# Mutations in a minibinder against an Actinomycetes metal-sensitive transcriptional regulator

The target is a metal-sensitive transcriptional regulator from Actinomycetes.

Target sequence: MVGDGSVSNRLRRAAGQLGGVLAMYEAGRRPAEILDQIAAVRGALDAVALAILDEHAATCDRQALDEETRRAVTDLTSTVRRYVHAR

Starting binder sequence: EEEEEEEEERRISLRRNVLYLFGAAFIYALDPDSFEEAVEIGKKIDEAIENAKSPEEAASALLKLLRGVKNPKPERRKVANELIERLRAFLAA

All structures and binding effects are computed rather than measured, and may be mistaken.

## Leu21Glu

It would seem that Leu21Glu leaves predicted affinity lower than that of the starting binder, which remains the working design. Leu21, in the binder's first helix, lies against target His56, Ala57, Cys60, Val73 and Leu76. The mutant cannot be placed reliably, probably because this largely nonpolar patch poorly accommodates a carboxylate.

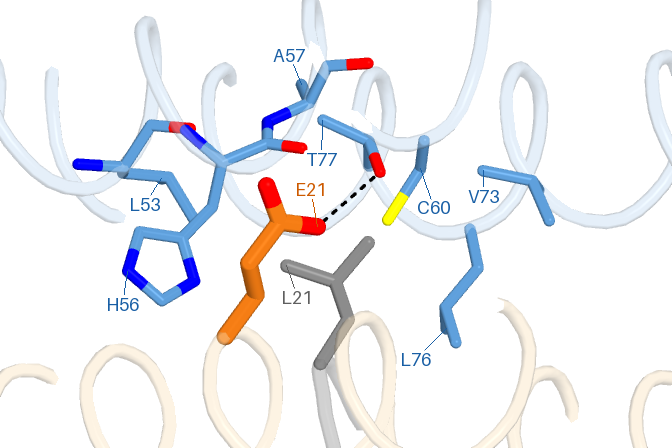
Leu21Glu near target His56, Val73 and Leu76, with the old side chain gray, the new one orange and target residues blue. Throughout, dashed lines are the polar contacts of just the one model drawn; some don't hold up in repeat predictions, and the text doesn't count them.

## Arg86Gln+Arg88Lys

The computed effect of Arg86Gln+Arg88Lys is to keep affinity about unchanged, and neither mutation is retained. In the binder's fourth helix, Arg86 forms a salt bridge with target Asp75 but sits near the like charge of target Arg82. Glutamine removes both interactions, which may offset each other, and hydrogen-bonds to the target's backbone and Thr79. Binder position 88 makes no steady contact with either side chain.

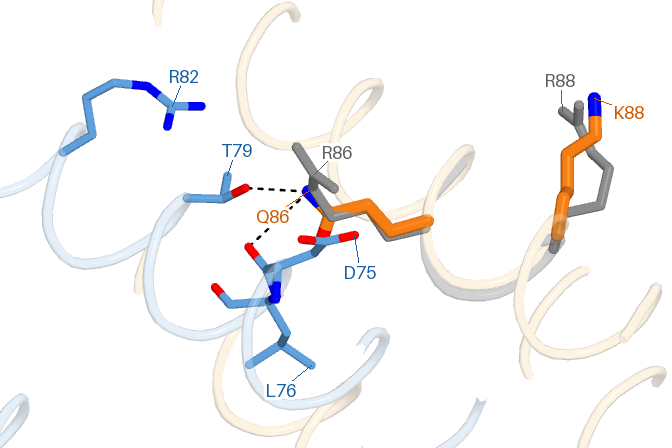
Arg86Gln+Arg88Lys with target Asp75, Leu76, Thr79 and Arg82.

## Arg86Ile

Arg86Ile is predicted to enhance affinity and enters the working design. Isoleucine gives up arginine's polar interactions and packs against target Ala72, Asp75 and Leu76. Since glutamine also removes the charge without benefit, nonpolar fit is the likelier explanation.

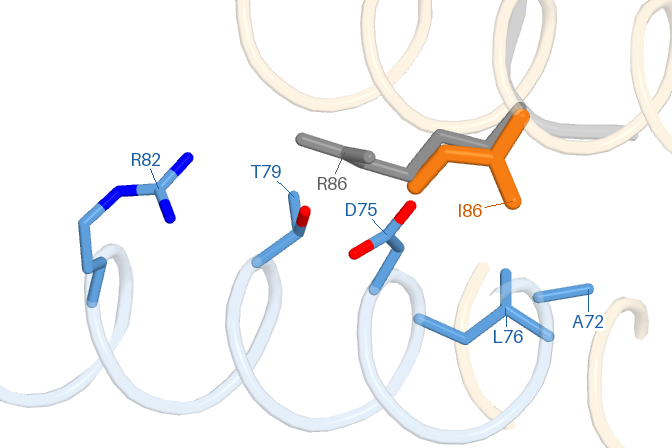
Arg86Ile beside target Ala72, Asp75 and Leu76.

## Leu14Tyr+Ile86Tyr

Leu14Tyr+Ile86Tyr appears to leave predicted affinity far lower and is discarded. Binder Leu14, in the first helix, contacts target Cys60, Gln63, Ala64 and Thr69, while binder Ile86 reaches target Leu76. The mutant has no dependable binding mode. The aromatic rings may be too bulky, although their effects cannot be separated.

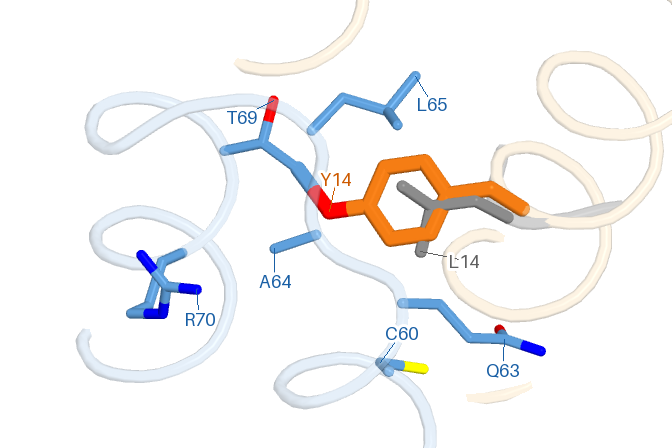
Leu14Tyr with target Cys60, Gln63, Ala64 and Thr69.

## Ala25Glu

What Ala25Glu does to this binder is lower its predicted affinity sharply, so alanine stays. This first-helix residue only grazes target Leu53 and Val80. No reliable complex emerges with glutamate, suggesting that a longer, charged side chain does not fit beside these hydrophobic residues.

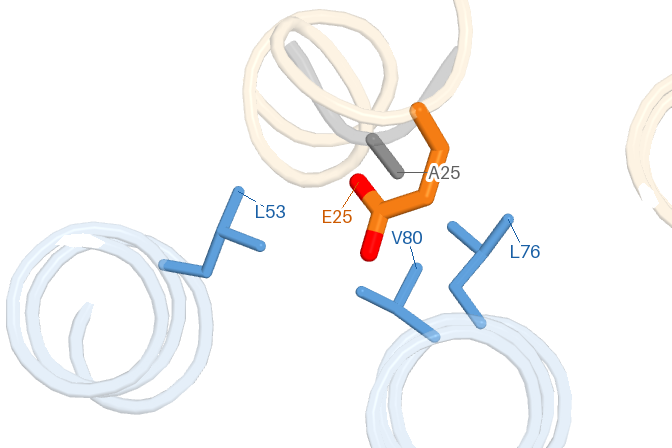
Ala25Glu laid onto the working design's pose, near target Leu53, Leu76 and Val80.

## Phe90Leu

Phe90Leu, compared with the working design, is predicted to roughly preserve affinity and is not adopted. Late in the binder's fourth helix, phenylalanine touches target Thr69 and Ala72. Leucine keeps only the latter contact, while binder Leu83 gains target Val80. The ring therefore seems dispensable.

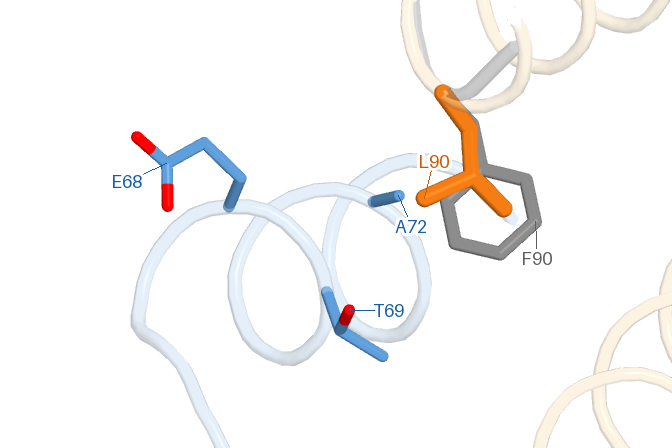
Phe90Leu beside target Glu68, Thr69 and Ala72.

## Asn17Tyr+Ala29Gln+Glu82Asn

It would seem that Asn17Tyr+Ala29Gln+Glu82Asn leaves modelled affinity much lower, and the mutant is set aside. In the working design, Asn17 hydrogen-bonds to target His56 and Gln63, Ala29 brushes target Tyr83, and Glu82 pairs with target Arg82. The mutant's placement is uncertain. Lost polar interactions or added bulk on the first helix could be responsible, but no single mutation can be blamed.

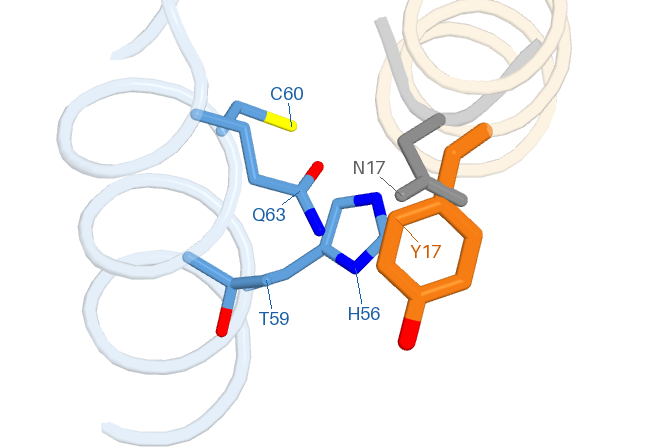
Asn17Tyr laid onto the working design's pose, near target His56, Cys60 and Gln63.

## Asn17Met+Tyr28Lys

The computed effect of Asn17Met+Tyr28Lys is a large fall in affinity, and both first-helix mutations are dropped. Binder Tyr28 hydrogen-bonds to target Asp46 and Arg87 and packs against target Ala49, Val80 and Val84. Lysine lacks its ring and hydroxyl, and methionine lacks the amide that suits target Gln63. Either loss could explain why the mutant finds no convincing position.

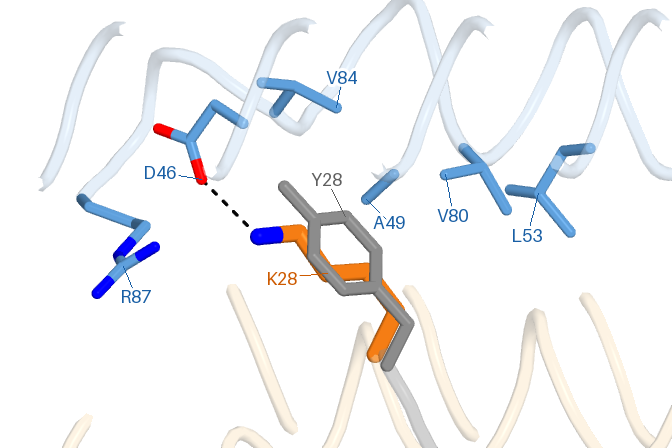
Tyr28Lys with target Asp46, Ala49, Val80, Val84 and Arg87.

## Leu21Thr

Leu21Thr is predicted to reduce affinity, so the working design keeps leucine. Its contacts with target His56, Ala57, Val73 and Leu76 give way to a poorly defined complex. As both uncharged threonine and glutamate fare worse, the site probably needs a sizeable hydrophobic side chain.

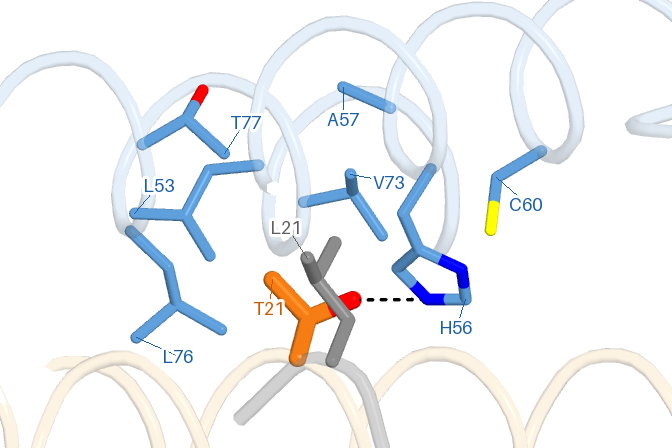
Leu21Thr among target His56, Ala57, Val73 and Leu76.

## Tyr20Arg

Tyr20Arg appears to leave predicted affinity higher and is carried forward. The tyrosine, on the binder's first helix, only skims target His56, and arginine makes no persistent target contact. The contacts do not explain this gain.

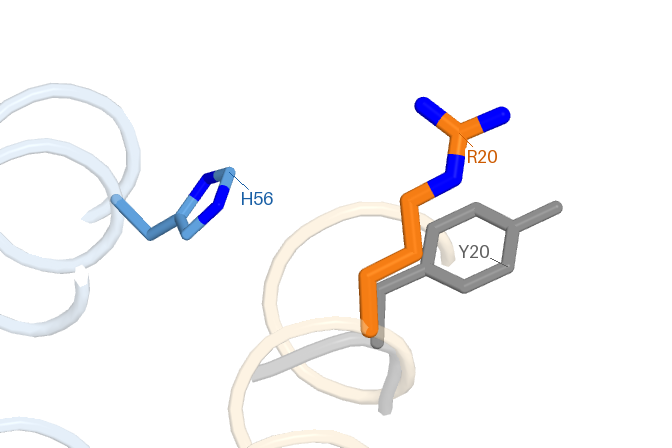
Tyr20Arg with target His56.

## Ser13Ala+Leu14Ala

For Ser13Ala+Leu14Ala, the prediction is essentially unchanged affinity, and the working design stands. Binder position 13 loses its hydrogen bond to target Gln63, while position 14 still touches Gln63 but loses target Cys60 and Thr69. Elsewhere some packing disappears, and binder Leu21 gains a backbone hydrogen bond with target His56. Neither original side chain seems essential.

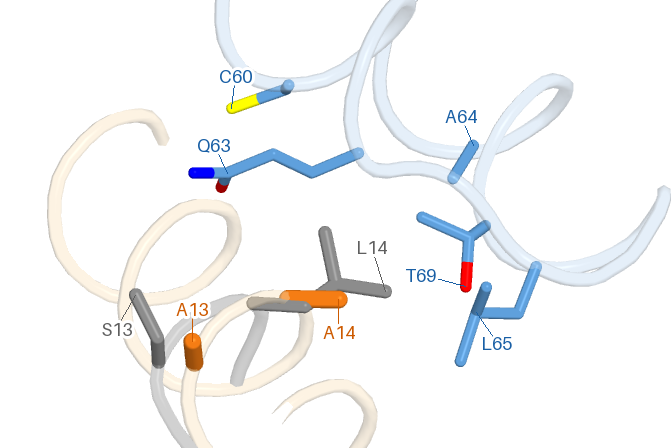
Ser13Ala+Leu14Ala near target Cys60, Gln63 and Thr69.

## Arg10Lys+Ile41Ala

Arg10Lys+Ile41Ala is predicted to reduce affinity greatly and is rejected. Lysine loses the contact that binder Arg10 makes with target Leu65. Binder Ser13 and Ile86 also disengage from target Gln63 and Leu76, respectively. Position 41, in the binder's second helix, has no steady target contact, but shortening it might loosen the fold. The cause remains unresolved.

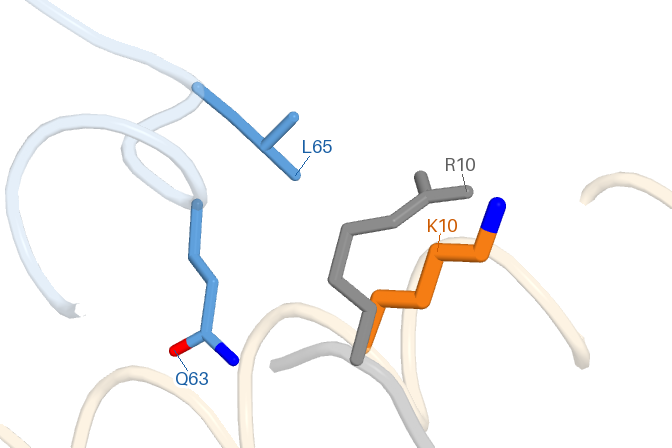
Arg10Lys with target Gln63 and Leu65.

## Ile86Leu

It would seem that Ile86Leu leaves computed affinity far lower, so isoleucine is retained. Leucine still meets target Asp75 but no longer reaches Ala72 or Leu76. Because the two side chains are isomers, the preference probably reflects isoleucine's β-branched shape rather than hydrophobicity alone.

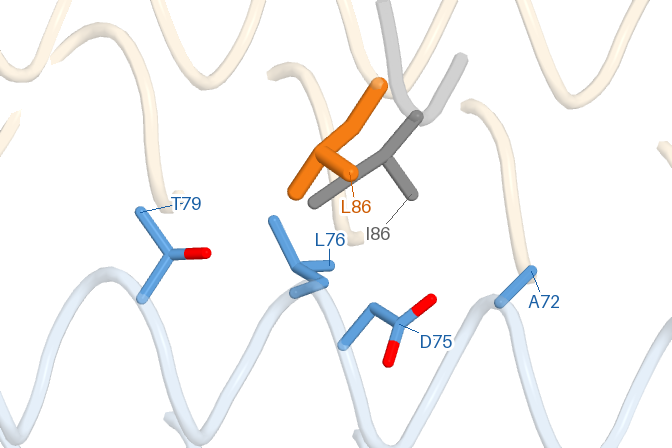
Ile86Leu beside target Ala72, Asp75 and Leu76.

## Ala24Glu

What Ala24Glu does is lower predicted affinity, and it is not kept. Alanine, in the binder's first helix, lightly touches target Leu53. Glutamate gains a hydrogen bond to target His56, but the binder shifts and its Ser13 loses the bond to target Gln63. The new bond apparently does not repay the displacement.

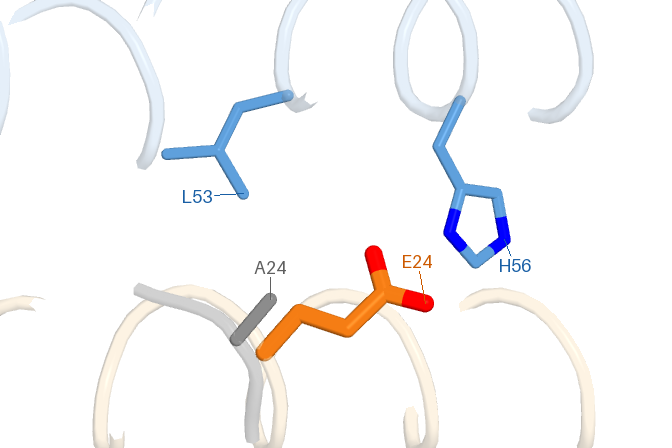
Ala24Glu near target Leu53 and His56.

## Leu14Ala+Val79Leu+Ala93Ser

Leu14Ala+Val79Leu+Ala93Ser is predicted to enhance affinity and becomes the working design. In the binder's fourth helix, Val79 contacts only target Tyr83, whereas leucine also reaches target Thr79 and Val80. Binder Ala14 again keeps only target Gln63, terminal Ser93 stays against target Glu68, and binder Arg76 gains a salt bridge with target Asp46. Leucine's longer reach is a plausible contributor, but no mutant isolates it.

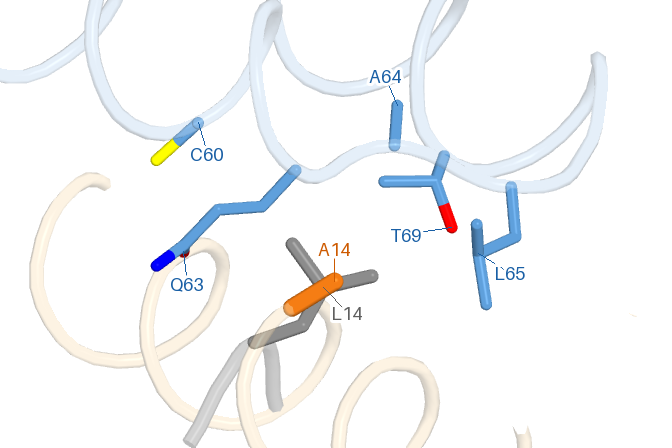
Leu14Ala with target Cys60, Gln63 and Thr69.

## Lys44Leu+Leu83Ile

Lys44Leu+Leu83Ile appears to leave predicted affinity higher, and both mutations are kept. Binder position 44, in the second helix, has no steady target contact before or after. In the fourth helix, position 83 keeps target Leu76 but loses target Thr79. Binder Val18 gains target Cys60 and Val73, and binder Phe22 gains target Ala72, while salt bridges to target Asp46 and Arg82 disappear. The helices may repack favorably, through either mutation or both.

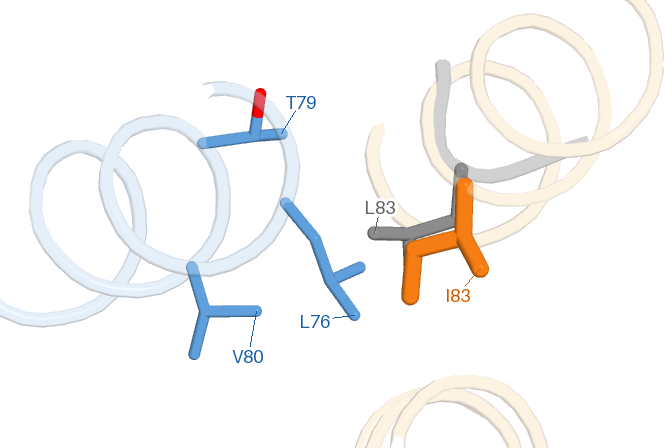
Leu83Ile beside target Leu76, Thr79 and Val80.

## Leu14Ala+Tyr20Arg+Lys44Leu+Val79Leu+Leu83Ile+Arg86Ile+Ala93Ser

These mutations together give the best design, which forms a confidently modelled interface and is predicted to bind far better than the starting binder.

Final binder sequence: EEEEEEEEERRISARRNVLRLFGAAFIYALDPDSFEEAVEIGKLIDEAIENAKSPEEAASALLKLLRGVKNPKPERRKLANEIIEILRAFLAS

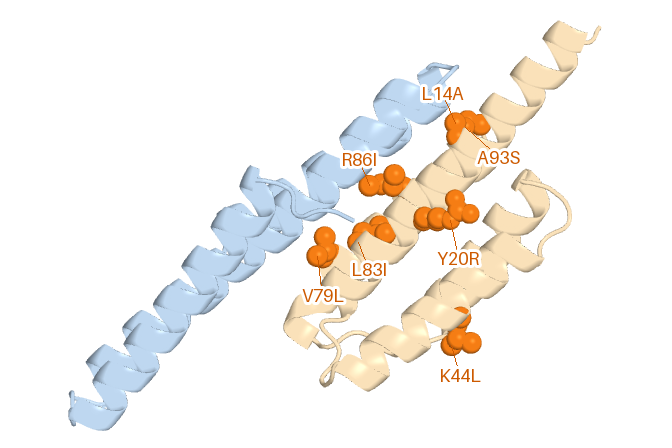
The final complex, with the target pale blue, the binder pale orange and side chains that differ from the start as orange spheres.

The predictions favor a binder whose first and fourth helices cover the nonpolar surface around target Val73, Leu76 and Val80. On the binder's first helix, they favor hydrophobic leucine at 21 and small alanines at 24 and 25. The amide of Asn17 and the ring and hydroxyl of Tyr28 also look worth preserving, although they are altered only in combinations. On the fourth helix, isoleucine is preferred at 86, even though its final contacts narrow to target Asp75. Binder Leu79 and Ile83 supply aliphatic packing, with support only from combined mutations. Binder position 14 tolerates alanine, 90 tolerates leucine, and 20 favors arginine for reasons that remain unclear.

The predictions argue against glutamate at binder positions 21, 24 and 25, threonine at 21, and leucine at 86, where even a conservative exchange is costly.